A lysine near the end of a helix offers both a charge and a long aliphatic stem to anything that docks on this face of lysophospholipase-like protein 1 isoform X2, from Anabrus simplex. Our binder is a nanobody. Every structure and binding effect described here is computed, and none has been measured.

The target, possibly one domain of the protein: MAQRSHAWFNRPKVSLDAPEDLTTIDSMAQELSVLVNKEVEQGIPLNRIIVGGFSNGGTMALHLAYRYLPQLSGVFALSTFLNHNSSVYEALQMKTTQELPPLFMCHGDQDGLVSDEWASQTANTLQKLGVDVQFHIIKDADHELTKRELLQLMDWISEKLPPLGELST

The starting nanobody: QVQLVESGGGLVQPGGSLRLSCVASGFTLGDYPMNWFRQAPGKEREFVAGVFGGRSRTYYADSVKGRFTVSRDDAKNTVYLQMNSLKPEDTGVYYCKRFDESLNEYLWGQGTQVTVSS

Here is the predicted structure of the unmutated complex.
């Protein structure tokens, strides 16, 4: 029997002050970029693609959007944070234009694994670097996805990706 | 009204030093990221250095690490770039930059010319 673990990237410590493992983050970002670029080659423009995730998947989405694919229509990052000296922040400081994917974030205020204060600091720092951030605290939620936040996320996605359909009225 | 004004550029020999200043008006520096960029003739602007969160988070382009130091003085609402061991490759117009939340755009200064030539 093979024991399998599924990790987006290596995270040796869940802490704002821990370093990022850029080797594993960059390896995953290159793989995900190939998948996104295949959609583009099939005719879906980058500005019609949103990426996102939960927990470490949300962190990975932030790296993908802001370090690799800044033309994405948007990014969502749920119940997650960036390390204090994240390479995402470094990349954003290097930008000369403010053409950046908008960001949706949510976080439970009872999250015992990832502090909502860490998420708030992440959202605030990204906003000061020029990202259009919509950040919501979900009252009484732990490290979990809630129906309420998923409804808010779907509304946000609809706003950022309006239908292309041409139905005459 | 938010403005950024760079100064301190000039002509200097290779190996020399200059200290650039970026004076902010219309806002306090606070914990906003402040960045230095440079642009050589015929090239795009390139990142040089950045600072925010007081002095605890500084960033440098590889080409200037160990030679340049970015710093800030909150009492003077000013960001500095100390440039040591200057090379001809450092020649260009140096700009400071920050994000302006009220305009939802990056704010740039007018720039200061640095020329490194023997």
């Amino acid at each position: 029997m093979a024991q399998r673990s599924h990790a987006w990237f290596n995270r040796p410590k869940v802490s704002l002050d821990a370093p990022e493992d850029l080797t594993t983050i960059d390896s995953m970002a290159q793989e995900l970029s190939v998948l996104v670029n295949k959609e583009v080659e099939q005719g879906i423009p980058l500005n019609r693609i949103i990426v996102g995730g939960f927990s470490n998947g949300g962190t990975m989405a932030l790296h993908l959007a802001y370090r690799y694919l800044p033309q994405l229509s948007g990014v969502f990052a749920l119940s997650t944070f960036l390390n204090h000296n994240s390479s995402v922040y470094e990349a954003l400081q290097m930008k000369t234009t403010q053409e950046l994917p908008p960001l949706f974030m949510c976080h439970g205020d009872q999250d015992g694994l990832v502090s909502d204060e860490w998420a708030s600091q992440t959202a605030n720092t990204l906003q000061k670097l020029g990202v259009d951030v919509q950040f919501h605290i979900i009252k009484d939620a732990d490290h979990e996805l809630t129906k309420r936040e998923l409804l808010q996320l779907m509304d946000w996605i609809s706003e950022k990706l309006p239908p292309l359909g041409e139905l005459s009225t | 009204q938010v403005q950024l004004v760079e100064s301190g550029g000039g002509l200097v020999q290779p190996g020399g030093s200059l200290r650039l200043s970026c004076v902010a008006s219309g806002f306090t520096l606070g914990d906003y990221p402040m960045n230095w960029f440079r642009q050589a003739p015929g090239k795009e602007r390139e990142f040089v250095a950045g600072v925010f969160g007081g002095r605890s988070r500084t960033y440098y382009a590889d080409s200037v690490k160990g030679r340049f130091t970015v710093s800030r003085d909150d009492a003077k609402n000013t960001v500095y770039l100390q440039m040591n061991s200057l090379k001809p490759e450092d020649t260009g117009v140096y700009y400071c930059k920050r994000f302006d939340e009220s305009l939802n755009e990056y704010l740039w200064g007018q720039g200061t010319q640095v020329t490194v030539s023997s």

Numbering is sequential along each chain, with no antibody scheme. The lysine is the target's Lys128, which meets CDR1. CDR2 reaches the target's His84 and the helix carrying Gln93, while CDR3 and several framework aromatics cover the stretch from Gln93 to Gln98. Each trial is compared with the baseline, the best design so far.

Trial 1 is Asp31→Gln + Tyr106→Glu, and predicted affinity is sharply reduced. In the baseline, CDR1's Asp31 forms a salt bridge with target Lys128, while CDR3's Tyr106 lies along target residues Lys95 to Gln98 and hydrogen-bonds to the Leu129 backbone. The variant has no reliable pose, so I can only infer that it misses the charge, the ring or both.

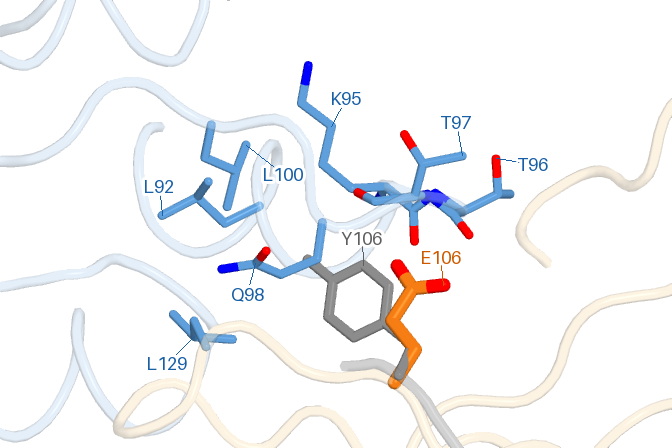
Tyr106→Glu on the baseline pose, with the old side chain gray, the new one orange, and target residues, including Lys95 to Gln98 and Leu129, blue. Each close-up shows one of several predicted models, with close polar atoms joined by dashes; a bond that most other predictions lack is treated as absent in the text.

After Asp31→Lys + Phe99→Thr in trial 2, computed affinity stands far below the baseline's. Phe99, in CDR3, normally rests against the target's Gln98, Lys128, Leu129 and Gly130. No dependable complex emerges, but threonine would cover less of that patch, and Lys31 would face a like charge.

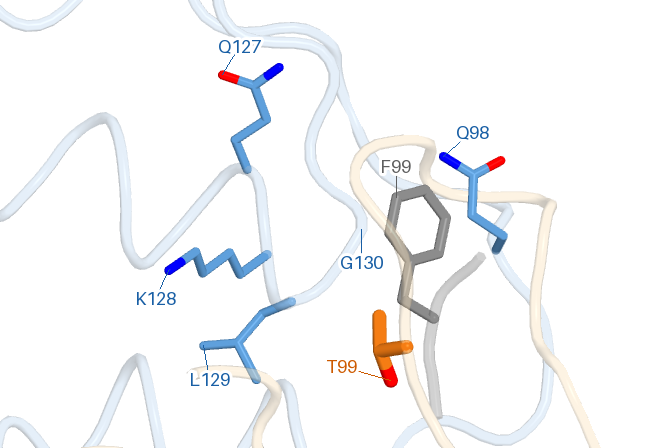
Phe99→Thr on the baseline pose, beside target Gln98, Lys128 and Leu129.

In trial 3, Phe99→Asp + Asn104→Tyr greatly reduces modelled affinity. A carboxylate replaces the ring beside target Leu129, and CDR3 loses the amide that hydrogen-bonds to target Gln98. Either could hurt, though the docking is too uncertain to show how.

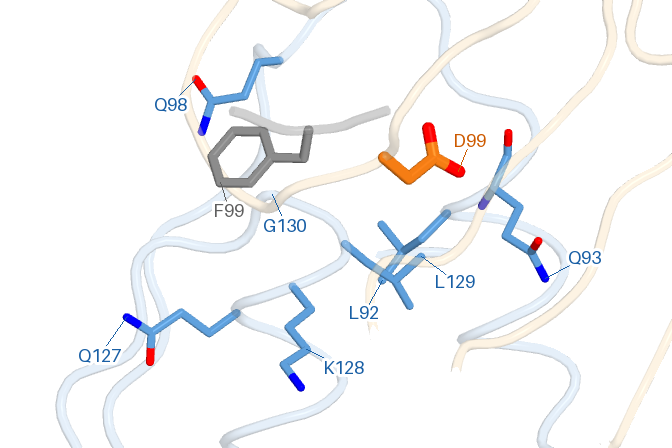
Phe99→Asp overlaid near target Lys128, Leu129 and Gly130.

With Asp31→Tyr + Arg57→Glu, trial 4, predicted affinity drops steeply. Arg57, in CDR2, touches the target's His84 and Asn85 and hydrogen-bonds to the His84 backbone. Glutamate cannot donate such a bond, nor can tyrosine keep Asp31's salt bridge, which may be why the variant finds no convincing placement.

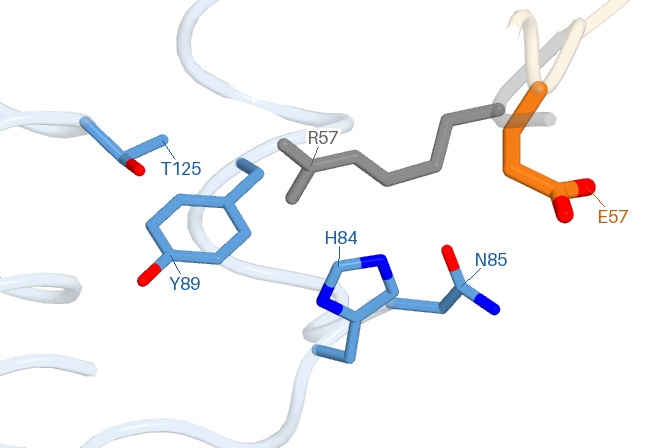
Arg57→Glu overlaid near target His84 and Asn85.

Trial 5, Asn35→His + Phe99→Asn, leaves expected affinity far beneath the baseline's. Asn35 of CDR1 hydrogen-bonds to target Gln93, and histidine may fit that spot poorly. Position 99 again trades its ring for something small and polar. The new contacts cannot be assigned.

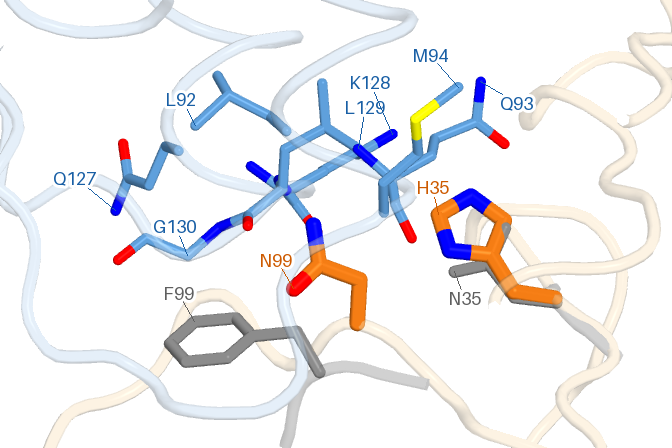
Asn35→His + Phe99→Asn on the baseline pose, with target Gln93, Lys128 and Leu129.

The Arg57→Ile + Tyr106→Leu substitutions of trial 6 severely weaken predicted binding. Both original side chains hydrogen-bond to the target's backbone, which neither aliphatic replacement can do. The pose is unresolved, but I suspect that hydrophobic bulk alone is insufficient at one or both positions.

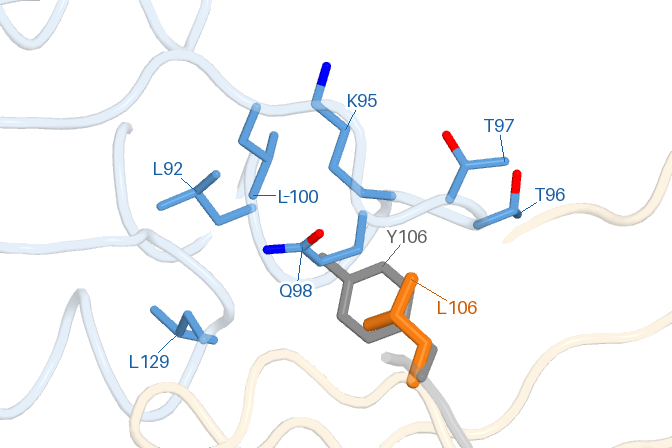
Tyr106→Leu overlaid along target Lys95 to Gln98.

Following Phe52→Lys + Lys97→Leu in trial 7, modelled affinity is much reduced. CDR2's Phe52 sits against the target's Tyr89, Gln93 and Thr125. CDR3's Lys97 hydrogen-bonds to the backbone of target Gln93 and Lys95, at a helix end where free carbonyls would suit an amine. With both features removed, the nanobody has no settled position.

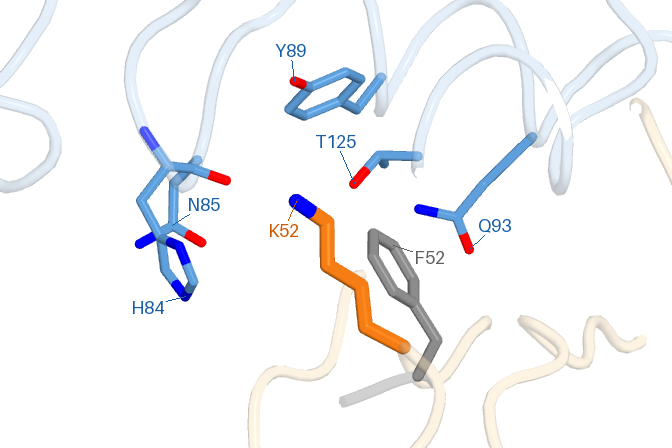
Phe52→Lys overlaid among target Tyr89, Gln93 and Thr125.

Trial 8, Asp31→Tyr + Tyr32→Leu, puts computed affinity far below that of the baseline. These CDR1 neighbours both lean on target Lys128, one with a countercharge and the other with a ring. The variant docks unreliably, plausibly because that cradle is disturbed.

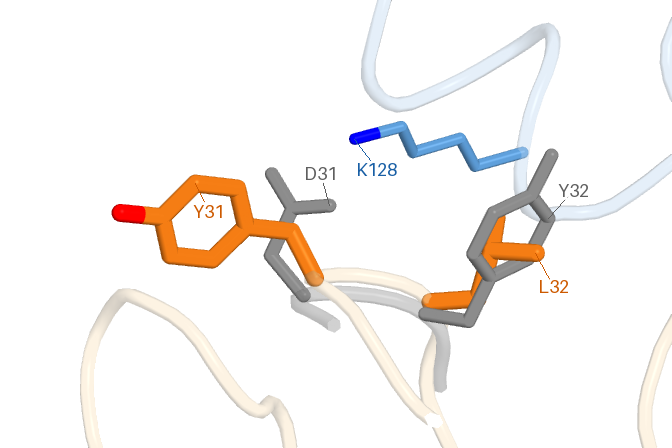
Asp31→Tyr + Tyr32→Leu on the baseline pose, around target Lys128.

In trial 9, Phe52→Gln + Asn104→Asp cuts predicted affinity heavily. Glutamine lacks the aromatic surface that meets target Tyr89, and aspartate alters the hydrogen-bonding partner of target Gln98. Without a trustworthy structure, both remain candidate explanations.

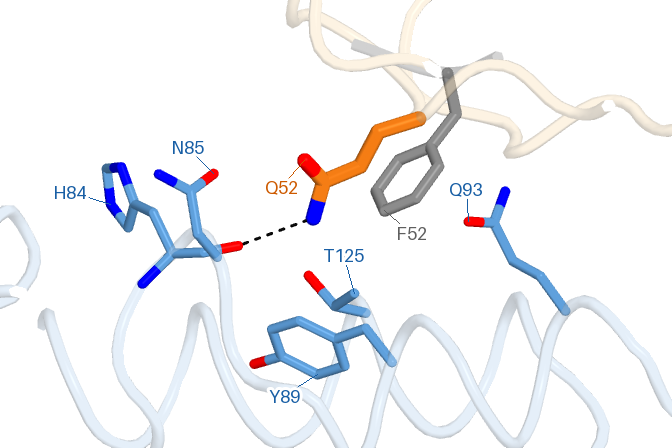
Phe52→Gln beside target Tyr89, Gln93 and Thr125.

After Arg57→Thr + Tyr59→Val in trial 10, expected affinity falls sharply. CDR2's Tyr59 lies across the target's Glu90 and Gln93, while Arg57 stretches to target His84. Short, branched side chains probably cannot span those distances, although no firm pose confirms this.

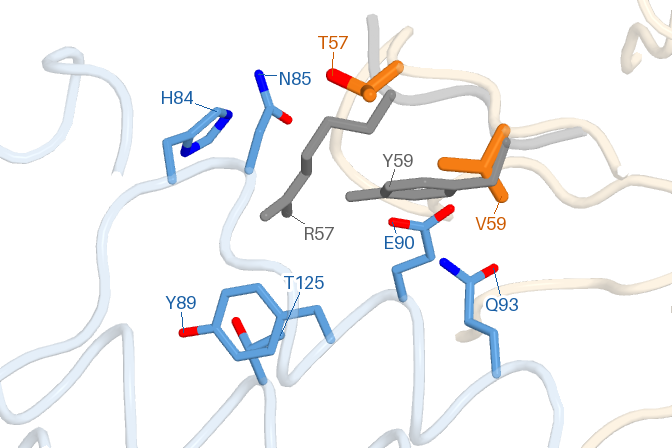
Arg57→Thr + Tyr59→Val overlaid near target His84, Glu90 and Gln93.

With Tyr32→Arg + Phe52→Gly, trial 11, modelled affinity stands far under the baseline's. The docking is again uncertain. Arginine would bring positive charge alongside target Lys128, and glycine would leave a gap against target Tyr89 and Thr125.

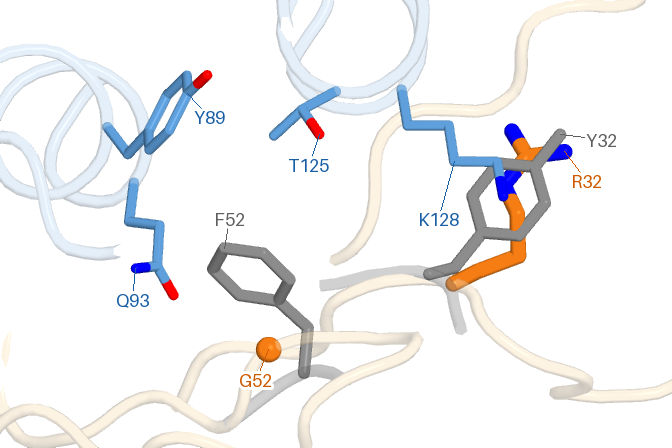
Tyr32→Arg + Phe52→Gly on the baseline pose, with target Tyr89, Thr125 and Lys128.

In trial 12, Asn104→Arg + Glu105→Arg enhances predicted affinity. Position 104 gives up its hydrogen bond to target Gln98 and instead lies against target Asp132. Glu105 had no persistent contact, whereas Arg105 just grazes target Gln98. A more positive CDR3 may suit the nearby aspartate, but no salt bridge is evident and neither substitution can be credited alone. Both enter the baseline.

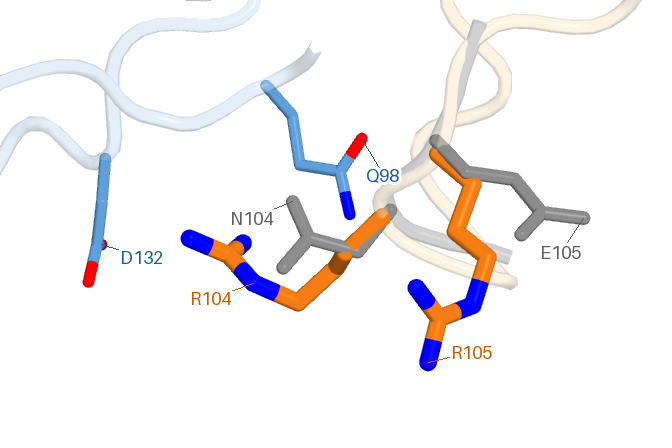
Asn104→Arg + Glu105→Arg with target Gln98 and Asp132.

Trial 13 adds Tyr32→Thr + Tyr106→Arg, and computed affinity is greatly reduced. Thr32 loses steady contact with target Lys128. In this baseline Tyr106 covers target Lys95 to Gln98 and bonds to the Thr97 backbone; Arg106 touches only target Thr96, bonding to its backbone. Elsewhere, the binder's Glu101 reaches target Lys128, while Phe52 parts from target Tyr89. The new contacts apparently cannot repay the lost aromatic packing.

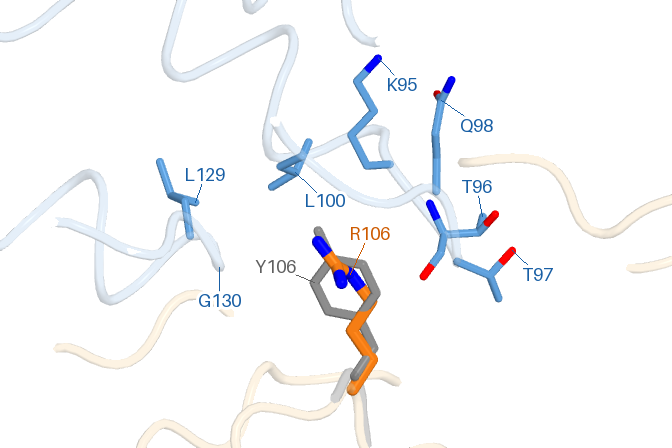
Tyr106→Arg beside target Lys95, Thr96, Thr97 and Gln98.

After Tyr32→Arg + Asn35→Gln in trial 14, predicted affinity sits far below the baseline's. Arg32 may repel target Lys128, and glutamine's extra methylene could misalign the hydrogen bond to target Gln93. The model offers no credible complex in which to check either idea.

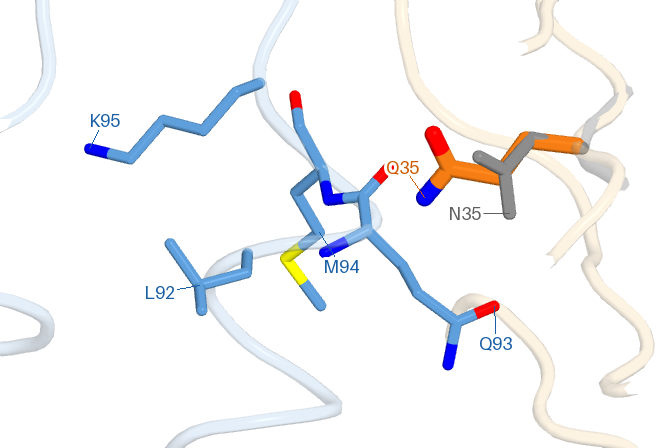
Asn35→Gln overlaid near target Gln93 and Met94.

The Arg57→Lys + Lys97→Tyr substitutions of trial 15 strongly reduce expected affinity. The baseline's Arg57 bonds to both the backbone and side chain of target His84, and lysine keeps its charge without its forked geometry. Tyrosine, meanwhile, seems a poor stand-in for the amine at the target's helix end. The resulting pose is indeterminate.

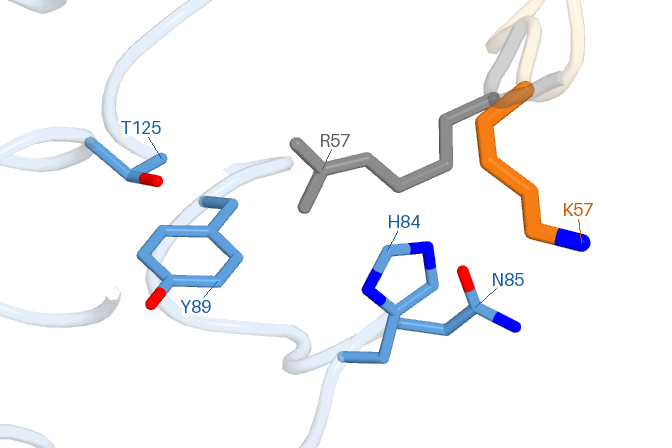
Arg57→Lys overlaid beside target His84 and Asn85.

With Arg55→Gly + Leu103→Arg, trial 16, predicted affinity is improved. Neither position 55 in CDR2 nor position 103 in CDR3 steadily touches the target before or after, so the contacts do not explain the gain. Altered loop flexibility or charge distribution might contribute. Both substitutions are kept.

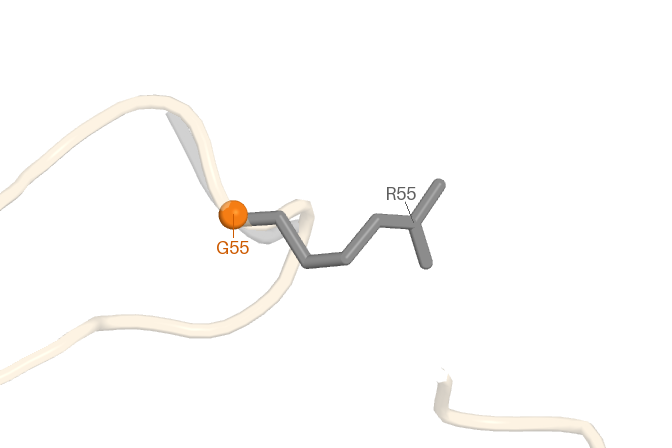
Arg55→Gly, with no target residue near enough to draw.

The best design therefore carries Arg55→Gly + Leu103→Arg + Asn104→Arg + Glu105→Arg. Its interface is confidently modelled, and it is predicted to bind far better than the starting nanobody.

Its sequence: QVQLVESGGGLVQPGGSLRLSCVASGFTLGDYPMNWFRQAPGKEREFVAGVFGGGSRTYYADSVKGRFTVSRDDAKNTVYLQMNSLKPEDTGVYYCKRFDESRRRYLWGQGTQVTVSS

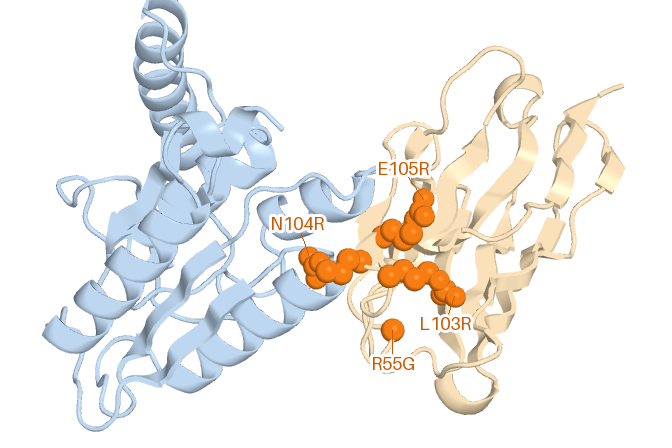
The final complex, with the target pale blue, the binder pale orange and the side chains that differ from the start as orange spheres.

For this target, the predictions favor keeping the central contacts and making changes at the rim. Around target Lys128 and Leu129, that means an acid at binder position 31 and the rings of Tyr32, Pro33 and Phe99. Around target Gln93, it means a short amide at binder position 35, aromatics at 52 and 59, and Lys97 bonding to the backbone. The binder's Arg57 supplies a long donor for target His84, and its Tyr106 supplies both a broad ring for the target's Lys95 to Gln98 loop and a hydrogen bond to backbone. Framework Phe37, Phe47 and Trp108 between them cover target Met94 and Thr96, though they are untested.

At the rim, the predictions favor arginines at binder positions 103 to 105, with Arg104 against target Asp132, together with glycine at 55. They disfavor stripping out contacting aromatics, changing the reach of the central hydrogen-bond donors, and placing positive charge beside target Lys128. Since every substitution comes with a partner, each single-position preference remains an inference.